# A helical minibinder against a PemK/MazF family toxin

## The starting design

The target was a type II toxin-antitoxin system PemK/MazF family toxin from Coriobacteriia, possibly a single domain of the protein.

Target sequence: MKIVSISQDFFDLVDGDRELMLKHNRPCIVVVRLRFRAKRRDFAVPLRSNIAPNVPKDQYFALPPRPTTRPGCRHGIHYIKMFPIAKSYQRRFRTEGSAYYETLQRIIDGNTKRIVSECQSYLDRYEREGRPRFAVDIDRIVGLLEGEK

The binder was a 68-residue minibinder with this starting sequence: MSKEELIREIKEEMEELRNWMKIAREILKELEGAGEANSDEYKMIKKVLKVERKRYKENEKLLKKLQQ

Predicted complex (target, then binder):
Amino acid sequence: MKIVSISQDFFDLVDGDRELMLKHNRPCIVVVRLRFRAKRRDFAVPLRSNIAPNVPKDQYFALPPRPTTRPGCRHGIHYIKMFPIAKSYQRRFRTEGSAYYETLQRIIDGNTKRIVSECQSYLDRYEREGRPRFAVDIDRIVGLLEGEK
Amino acid sequence: MSKEELIREIKEEMEELRNWMKIAREILKELEGAGEANSDEYKMIKKVLKVERKRYKENEKLLKKLQQ
Repeated sequence: MKIVSISQDFFDLVDGDRELMLKHNRPCIVVVRLRFRAKRRDFAVPLRSNIAPNVPKDQYFALPPRPTTRPGCRHGIHYIKMFPIAKSYQRRFRTEGSAYYETLQRIIDGNTKRIVSECQSYLDRYEREGRPRFAVDIDRIVGLLEGEK
Repeated sequence: MSKEELIREIKEEMEELRNWMKIAREILKELEGAGEANSDEYKMIKKVLKVERKRYKENEKLLKKLQQ
């Protein structure tokens, strides 16, 4: 799985979702060909450095803390913050020369099957039960991306 | 959450931390072998390892308390 950043053009297109994490240079992983509403789509899943201690552990894949991760908080790939993404909005996230990002890449590469499976399970629940509280509105973003044609 | 479920979760977190600490130590050793023991990258990984060790000890203390 690649670590990417998301272009400003994407955020300009989808502006209006408070749960969408708009922070400049936020790293995301891209999970390709996830099934959502009978269609295969690529999704970006953001890395969050300060996931609150009360967030259920099945909502994220835990990563090593950053030096800036607050006490009690978790660093992780946060599934409910995922959003559909086209390749044209993906930008290379430079990890060259960063020992910390090499650590993250080793962990992610060793857990690809689990991360994909948990992302797919989240989307299945989203379809079945509706958008959970604090989740990105995936249906809205799908509509905006499809309207861009 | 039951006491047994909490103990299981603490043990799982300690296993995660152990694996992360192992990776951090491997990377520190690689940087040392490359002559980069004074680099900003080396200092960054040392800080991460310090946080992981602290969390491991906090969980160890909590686990001991729950098993009394």

All structures and outcomes here are unverified computational predictions, not measurements.

On binder helix 1, Trp20 lay against the target's Ala62 to Pro65 and Ile107, while Ile23 and Ile27 met the target helix around Thr103. Binder Glu13, Glu16 and Glu30 formed salt bridges with target Lys57, Arg74 and Arg106, respectively. Binder helix 2 ran from the target's Ser98, Ala99 and Tyr100 to its loop prolines, Pro67 and Pro65.

Each trial mutated the parent sequence, meaning the best design up to that point, and was judged against it.

## The Tyr100 patch and the proline-rich loop

In trial 1, following Ile45 to Tyr, the binder was predicted to bind far less tightly. Ile45 had rested on the target's Ala99 and Tyr100, and the mutant could not be placed with confidence. A long, rigid aromatic side chain may not have fitted there.

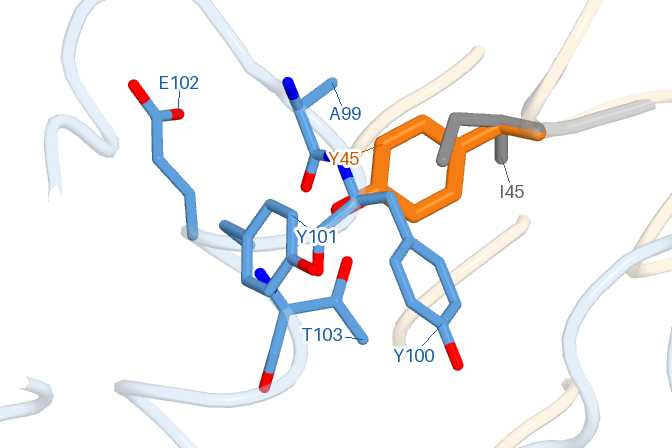
Ile45 to Tyr, overlaid on the parent's pose near target Ala99, Tyr100 and Thr103, with the old side chain gray, the new one orange and target residues blue. These views use one predicted model apiece and draw its polar contacts as dashes; the discussion ignores those that don't recur across predictions.

Trial 2 combined Glu41 to Ala with Ile45 to Asn, and was computed to be strongly affinity-reducing. Glu41 had touched target Ser98 and hydrogen-bonded to the Ala99 backbone, whereas alanine only packed against Ala99. Asn45 traded the nonpolar contact with target Ala99 and Tyr100 for a hydrogen bond to Thr103. Either loss could have been responsible.

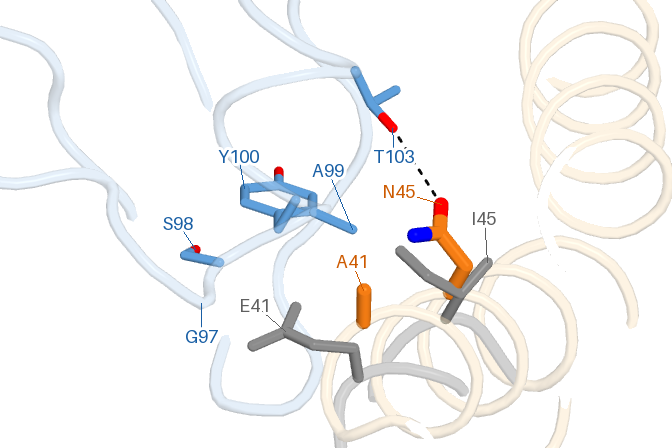
Glu41 to Ala and Ile45 to Asn beside target Ser98, Ala99, Tyr100 and Thr103.

After Trp20 to Asp in trial 3, the binder was expected to bind much more loosely. The indole had spanned the target's Ala62, Leu63, Pro64, Pro65 and Ile107, and with aspartate no reliable pose emerged. A small, charged group was presumably a poor cover for this broad nonpolar surface.

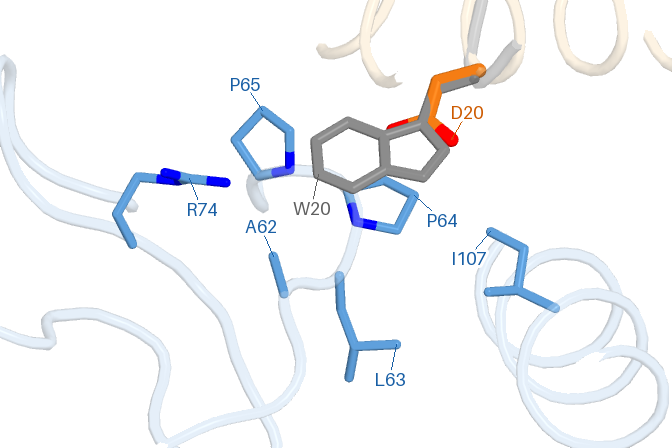
Trp20 to Asp, overlaid on the parent's pose by target Ala62 to Pro65, Arg74 and Ile107.

With Arg55 to Glu, in trial 4, predicted binding was severely compromised. Arg55 had lain against target Pro65 and hydrogen-bonded to the Cys73 backbone, close to the like charge of Arg74. Reversing the charge might have relieved that repulsion, but the mutant's placement was uncertain. Arginine's reach and hydrogen-bond donation probably mattered more.

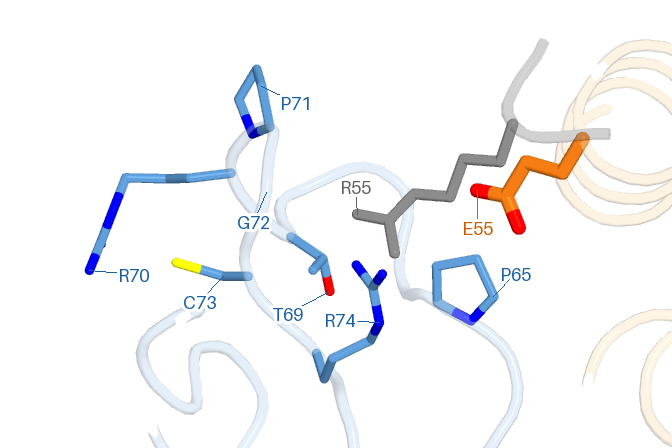
Arg55 to Glu near target Pro65, Cys73 and Arg74.

## Around Thr103 and Arg106

Trial 5, Ala24 to Thr, had a favorable effect on predicted binding. Ala24 had made no consistent target contact, and threonine just grazed Thr103. Binder Ile23 gained packing against target Arg106, while binder Glu52 lost its packing against Pro65. The extra bulk may have reseated the helix a little. The mutant became the parent sequence.

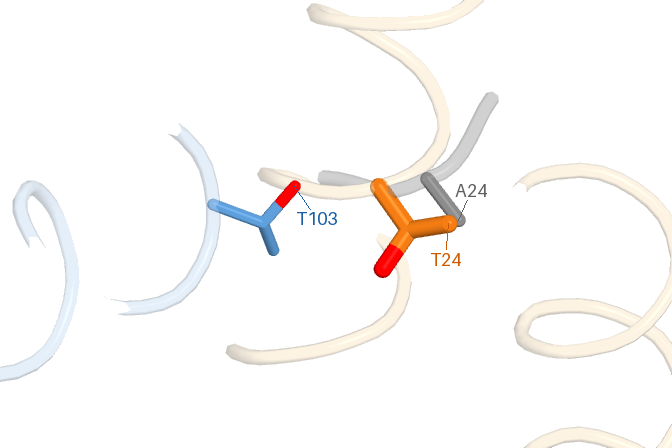
Ala24 to Thr beside target Thr103.

Following Ile23 to Val and Glu30 to Gln in trial 6, modelled binding was far weaker. Ile23 had packed against target Thr103, Arg106 and Ile107, but valine only brushed Thr103. Neutral Gln30 lost the salt bridge to Arg106. Binder Trp20 also lost target Ile107, and binder Ile27 lost Glu102 and Arg106. Despite gains at binder Glu41 and Glu52, helix 1 appeared to have loosened, and neither mutation could be blamed alone.

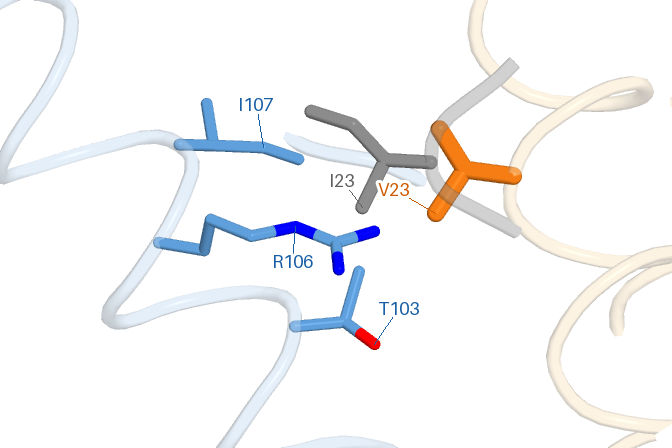
Ile23 to Val facing target Thr103, Arg106 and Ile107.

## The center and the charged rim

Trial 7 paired Glu16 to Ser with Val48 to Ala, and the prediction classed it as sharply affinity-reducing. In this parent, Glu16 only skimmed target Ala62, while Val48 packed against Tyr100. The mutant had no dependable pose. Losing valine's nonpolar bulk was the likelier cause, though the mutations were not separated.

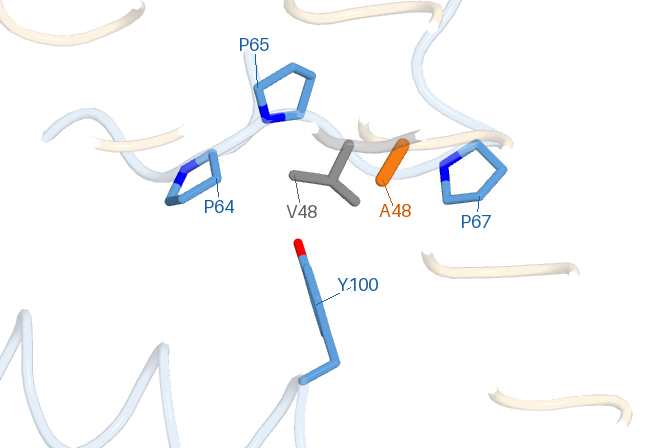
Val48 to Ala near target Pro64, Pro65, Pro67 and Tyr100.

After Glu13 to Asp and Ile27 to Val in trial 8, the binder was predicted to bind more tightly. Asp13 kept the salt bridges that Glu13 by then made with target Lys57 and Arg74. Ile27 had packed against target Glu102 and Arg106, whereas valine lightly touched Ala99, Thr103 and Arg106. Each mutation shortened a side chain while keeping its chemistry, but the contacts did not explain the gain. Both were carried forward.

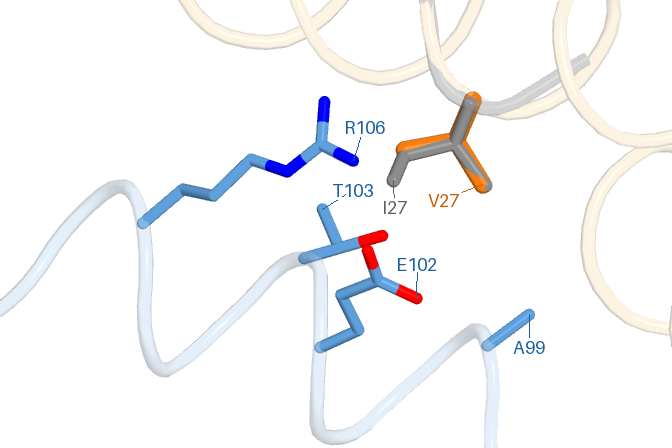
Ile27 to Val among target Ala99, Glu102, Thr103 and Arg106.

Trial 9 made Glu16 to Asn and Glu30 to Leu, leaving expected binding essentially untouched. Asn16 skimmed target Ala62 as glutamate had. Leu30 gave up the salt bridge to target Arg106, but binder Glu26 formed one instead, and binder Glu41 gained packing against Ala99. The substitute bridge, not gained in trial 6, may have offset the loss. The parent was kept.

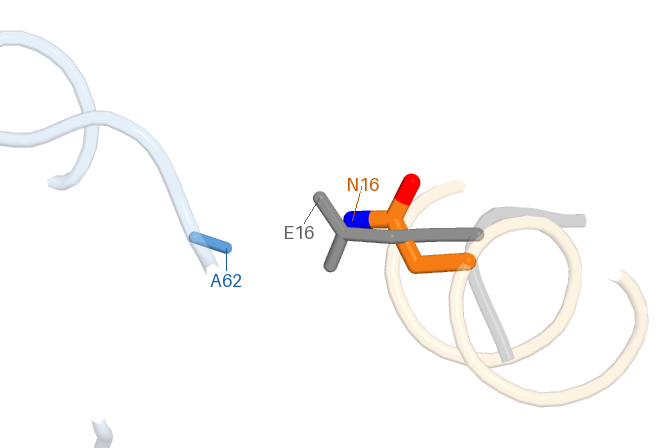
Glu16 to Asn beside target Ala62.

Trial 10, Glu52 to Arg, was highly unfavorable for predicted binding. Glu52 had made only glancing contact with target Pro64 and Pro65, yet the mutant could not be positioned reliably. A larger, positive side chain may have crowded the loop or been repelled by target Arg66.

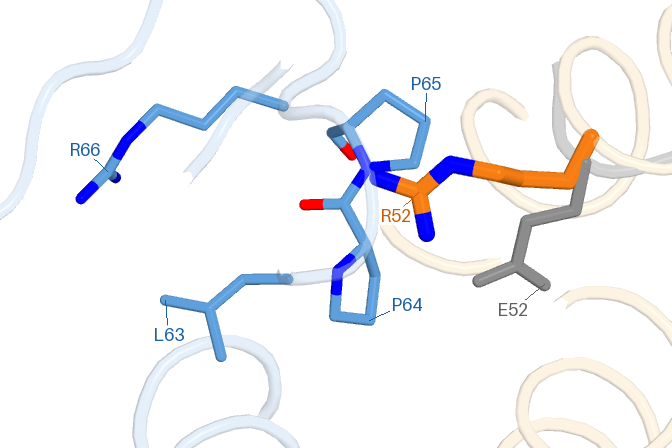
Glu52 to Arg, overlaid on the parent's pose along target Leu63 to Arg66.

Following Glu26 to Ala in trial 11, the binder was computed to bind much less tightly. Glu26 had just reached target Arg106, and alanine made no lasting contact. Attraction to the arginine may have been lost, but so slight a contact did not account for so large a drop.

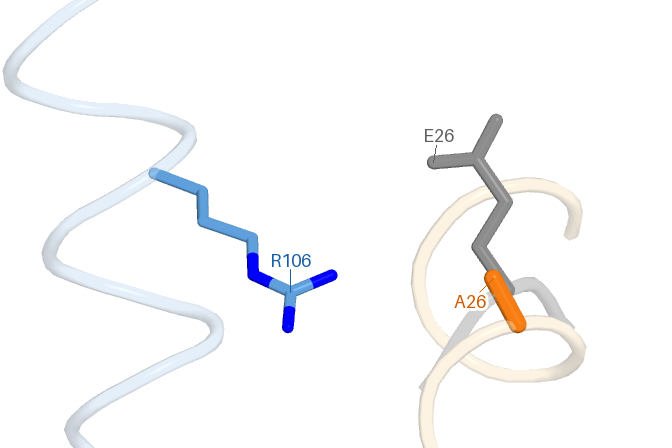
Glu26 to Ala near target Arg106.

## Helix 2 and the loop before it

Trial 12, Ile45 to Leu, was predicted to be affinity-enhancing. Leucine kept the packing against target Ala99 and Tyr100, and binder Val27 gained firmer contact with Ala99, Glu102 and Arg106. Unlike tyrosine or asparagine, leucine preserved the size and aliphatic character of isoleucine, and its different branching may have let the helices settle closer to the target. It joined the parent sequence.

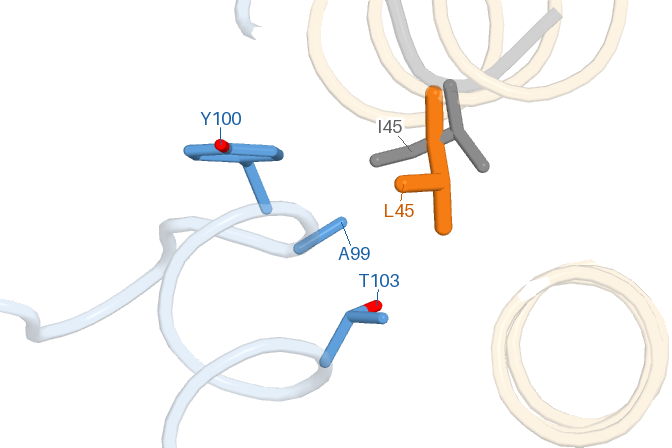
Ile45 to Leu against target Ala99, Tyr100 and Thr103.

After Ala37 to Glu in trial 13, the binder was expected to bind about as before. Neither residue at this loop position made steady contact with the target, so the added charge probably had little to act on. It was not retained.

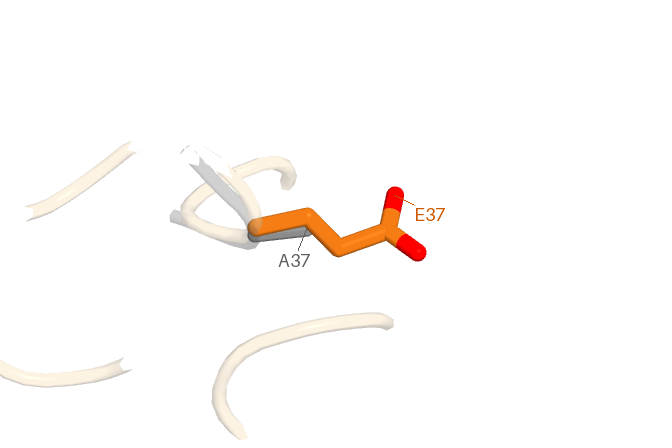
Ala37 to Glu, with no target residue close enough to be drawn.

## The nonpolar face

With Trp20 to Ala, in trial 14, modelled binding was badly compromised. Tryptophan had still covered target Ala62 to Pro65 and Ile107, and the mutant yielded no trustworthy pose. Since uncharged alanine fared poorly, as aspartate had, the loss of the large ring was the likely common cause.

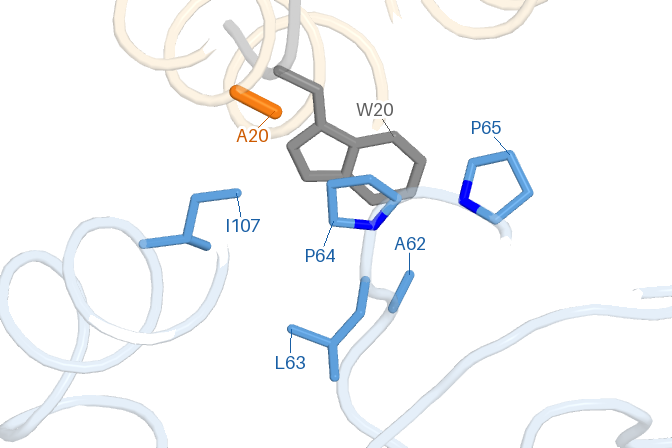
Trp20 to Ala facing target Ala62 to Pro65 and Ile107.

Trial 15, Lys3 to Arg with Ile23 to Val, was roughly neutral for predicted binding. Neither residue at position 3 engaged the target, and this time Val23 kept isoleucine's packing against target Thr103, Arg106 and Ile107. This cast suspicion on Glu30 to Gln in trial 6, although the parent had changed in between. Neither mutation was kept.

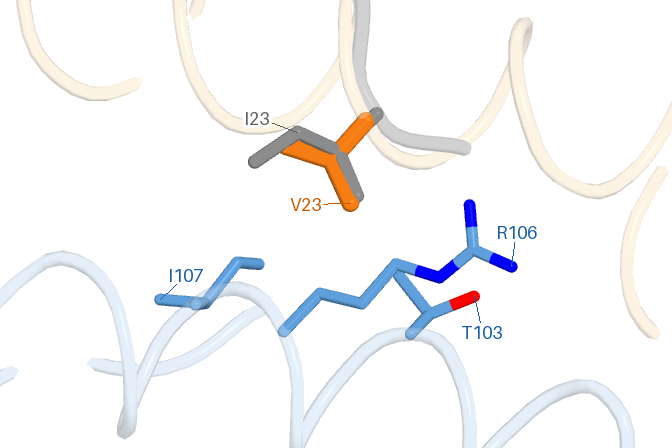
Ile23 to Val beside target Thr103, Arg106 and Ile107.

Following Glu9 to Asp and Val48 to Glu in trial 16, the binder was predicted to bind far more weakly. Position 9 brushed target Lys57 either way. Val48 had packed against target Pro67 and Tyr100, while glutamate only grazed Pro64, Pro65 and Tyr100. Binder Trp20, Val27 and Met44 lost target Pro65, Thr103 and Pro67, respectively. As in trial 7, disturbed nonpolar packing at position 48 was the likelier cause, but was not isolated.

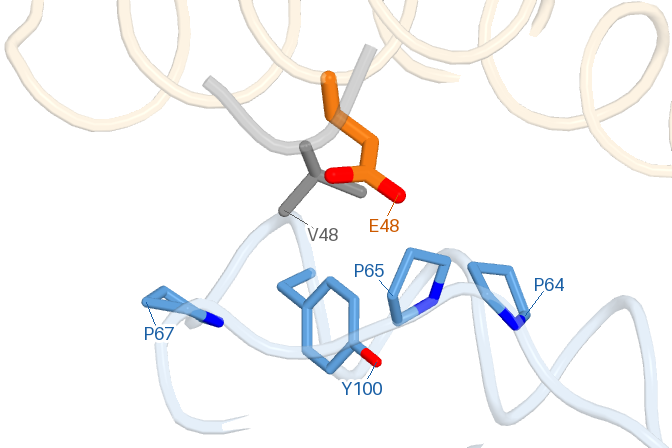
Val48 to Glu near target Pro64, Pro65, Pro67 and Tyr100.

## The resulting design

The best design came from trial 12 and carried Glu13 to Asp, Ala24 to Thr, Ile27 to Val and Ile45 to Leu. It was predicted to bind far better than the starting design, with a confidently modelled interface.

Its sequence: MSKEELIREIKEDMEELRNWMKITREVLKELEGAGEANSDEYKMLKKVLKVERKRYKENEKLLKKLQQ

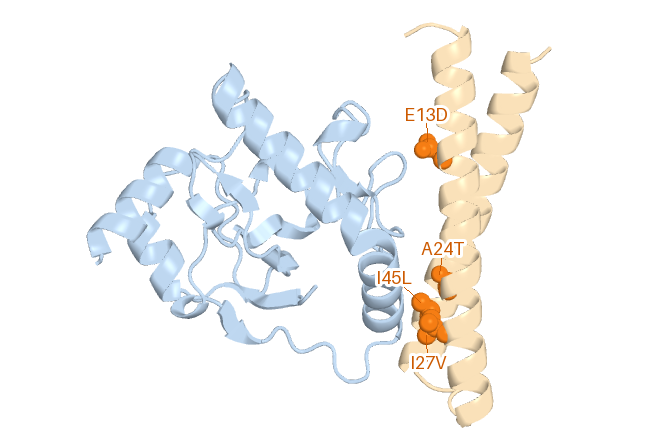
The final complex, with the target pale blue, the binder pale orange and side chains that differ from the start as orange spheres.

## What this target wants

The predictions favored a nonpolar center, with a large aromatic, binder Trp20, over the target's Ala62 to Pro65 and Ile107. Around it they favored modest aliphatic side chains: binder Leu45 on target Ala99 and Tyr100, Val48 on Pro67 and Tyr100, and Val27 and either Ile23 or Val23 along the helix bearing Thr103. Binder Thr24 helped beside that helix, while Met44 and Val51 covered target Pro67 and Pro65.

At the rim, the favored design set acids against the target's basic residues: binder Asp13 by Lys57 and Arg74, and Glu26 and Glu30 by Arg106. Glu30 appeared replaceable when Glu26 took over its salt bridge. Binder Glu41 and Arg55 hydrogen-bonded to the target backbone at Ala99 and Cys73.

The predictions argued against shrinking binder Trp20, removing Glu26, reversing the charge of Glu52 or Arg55, or putting tyrosine at position 45. Less certainly, because the mutations came in pairs, they disfavored a polar residue at 45 and a tiny or charged one at 48. The gains all came from small changes in side-chain size or branching at or beside existing contacts.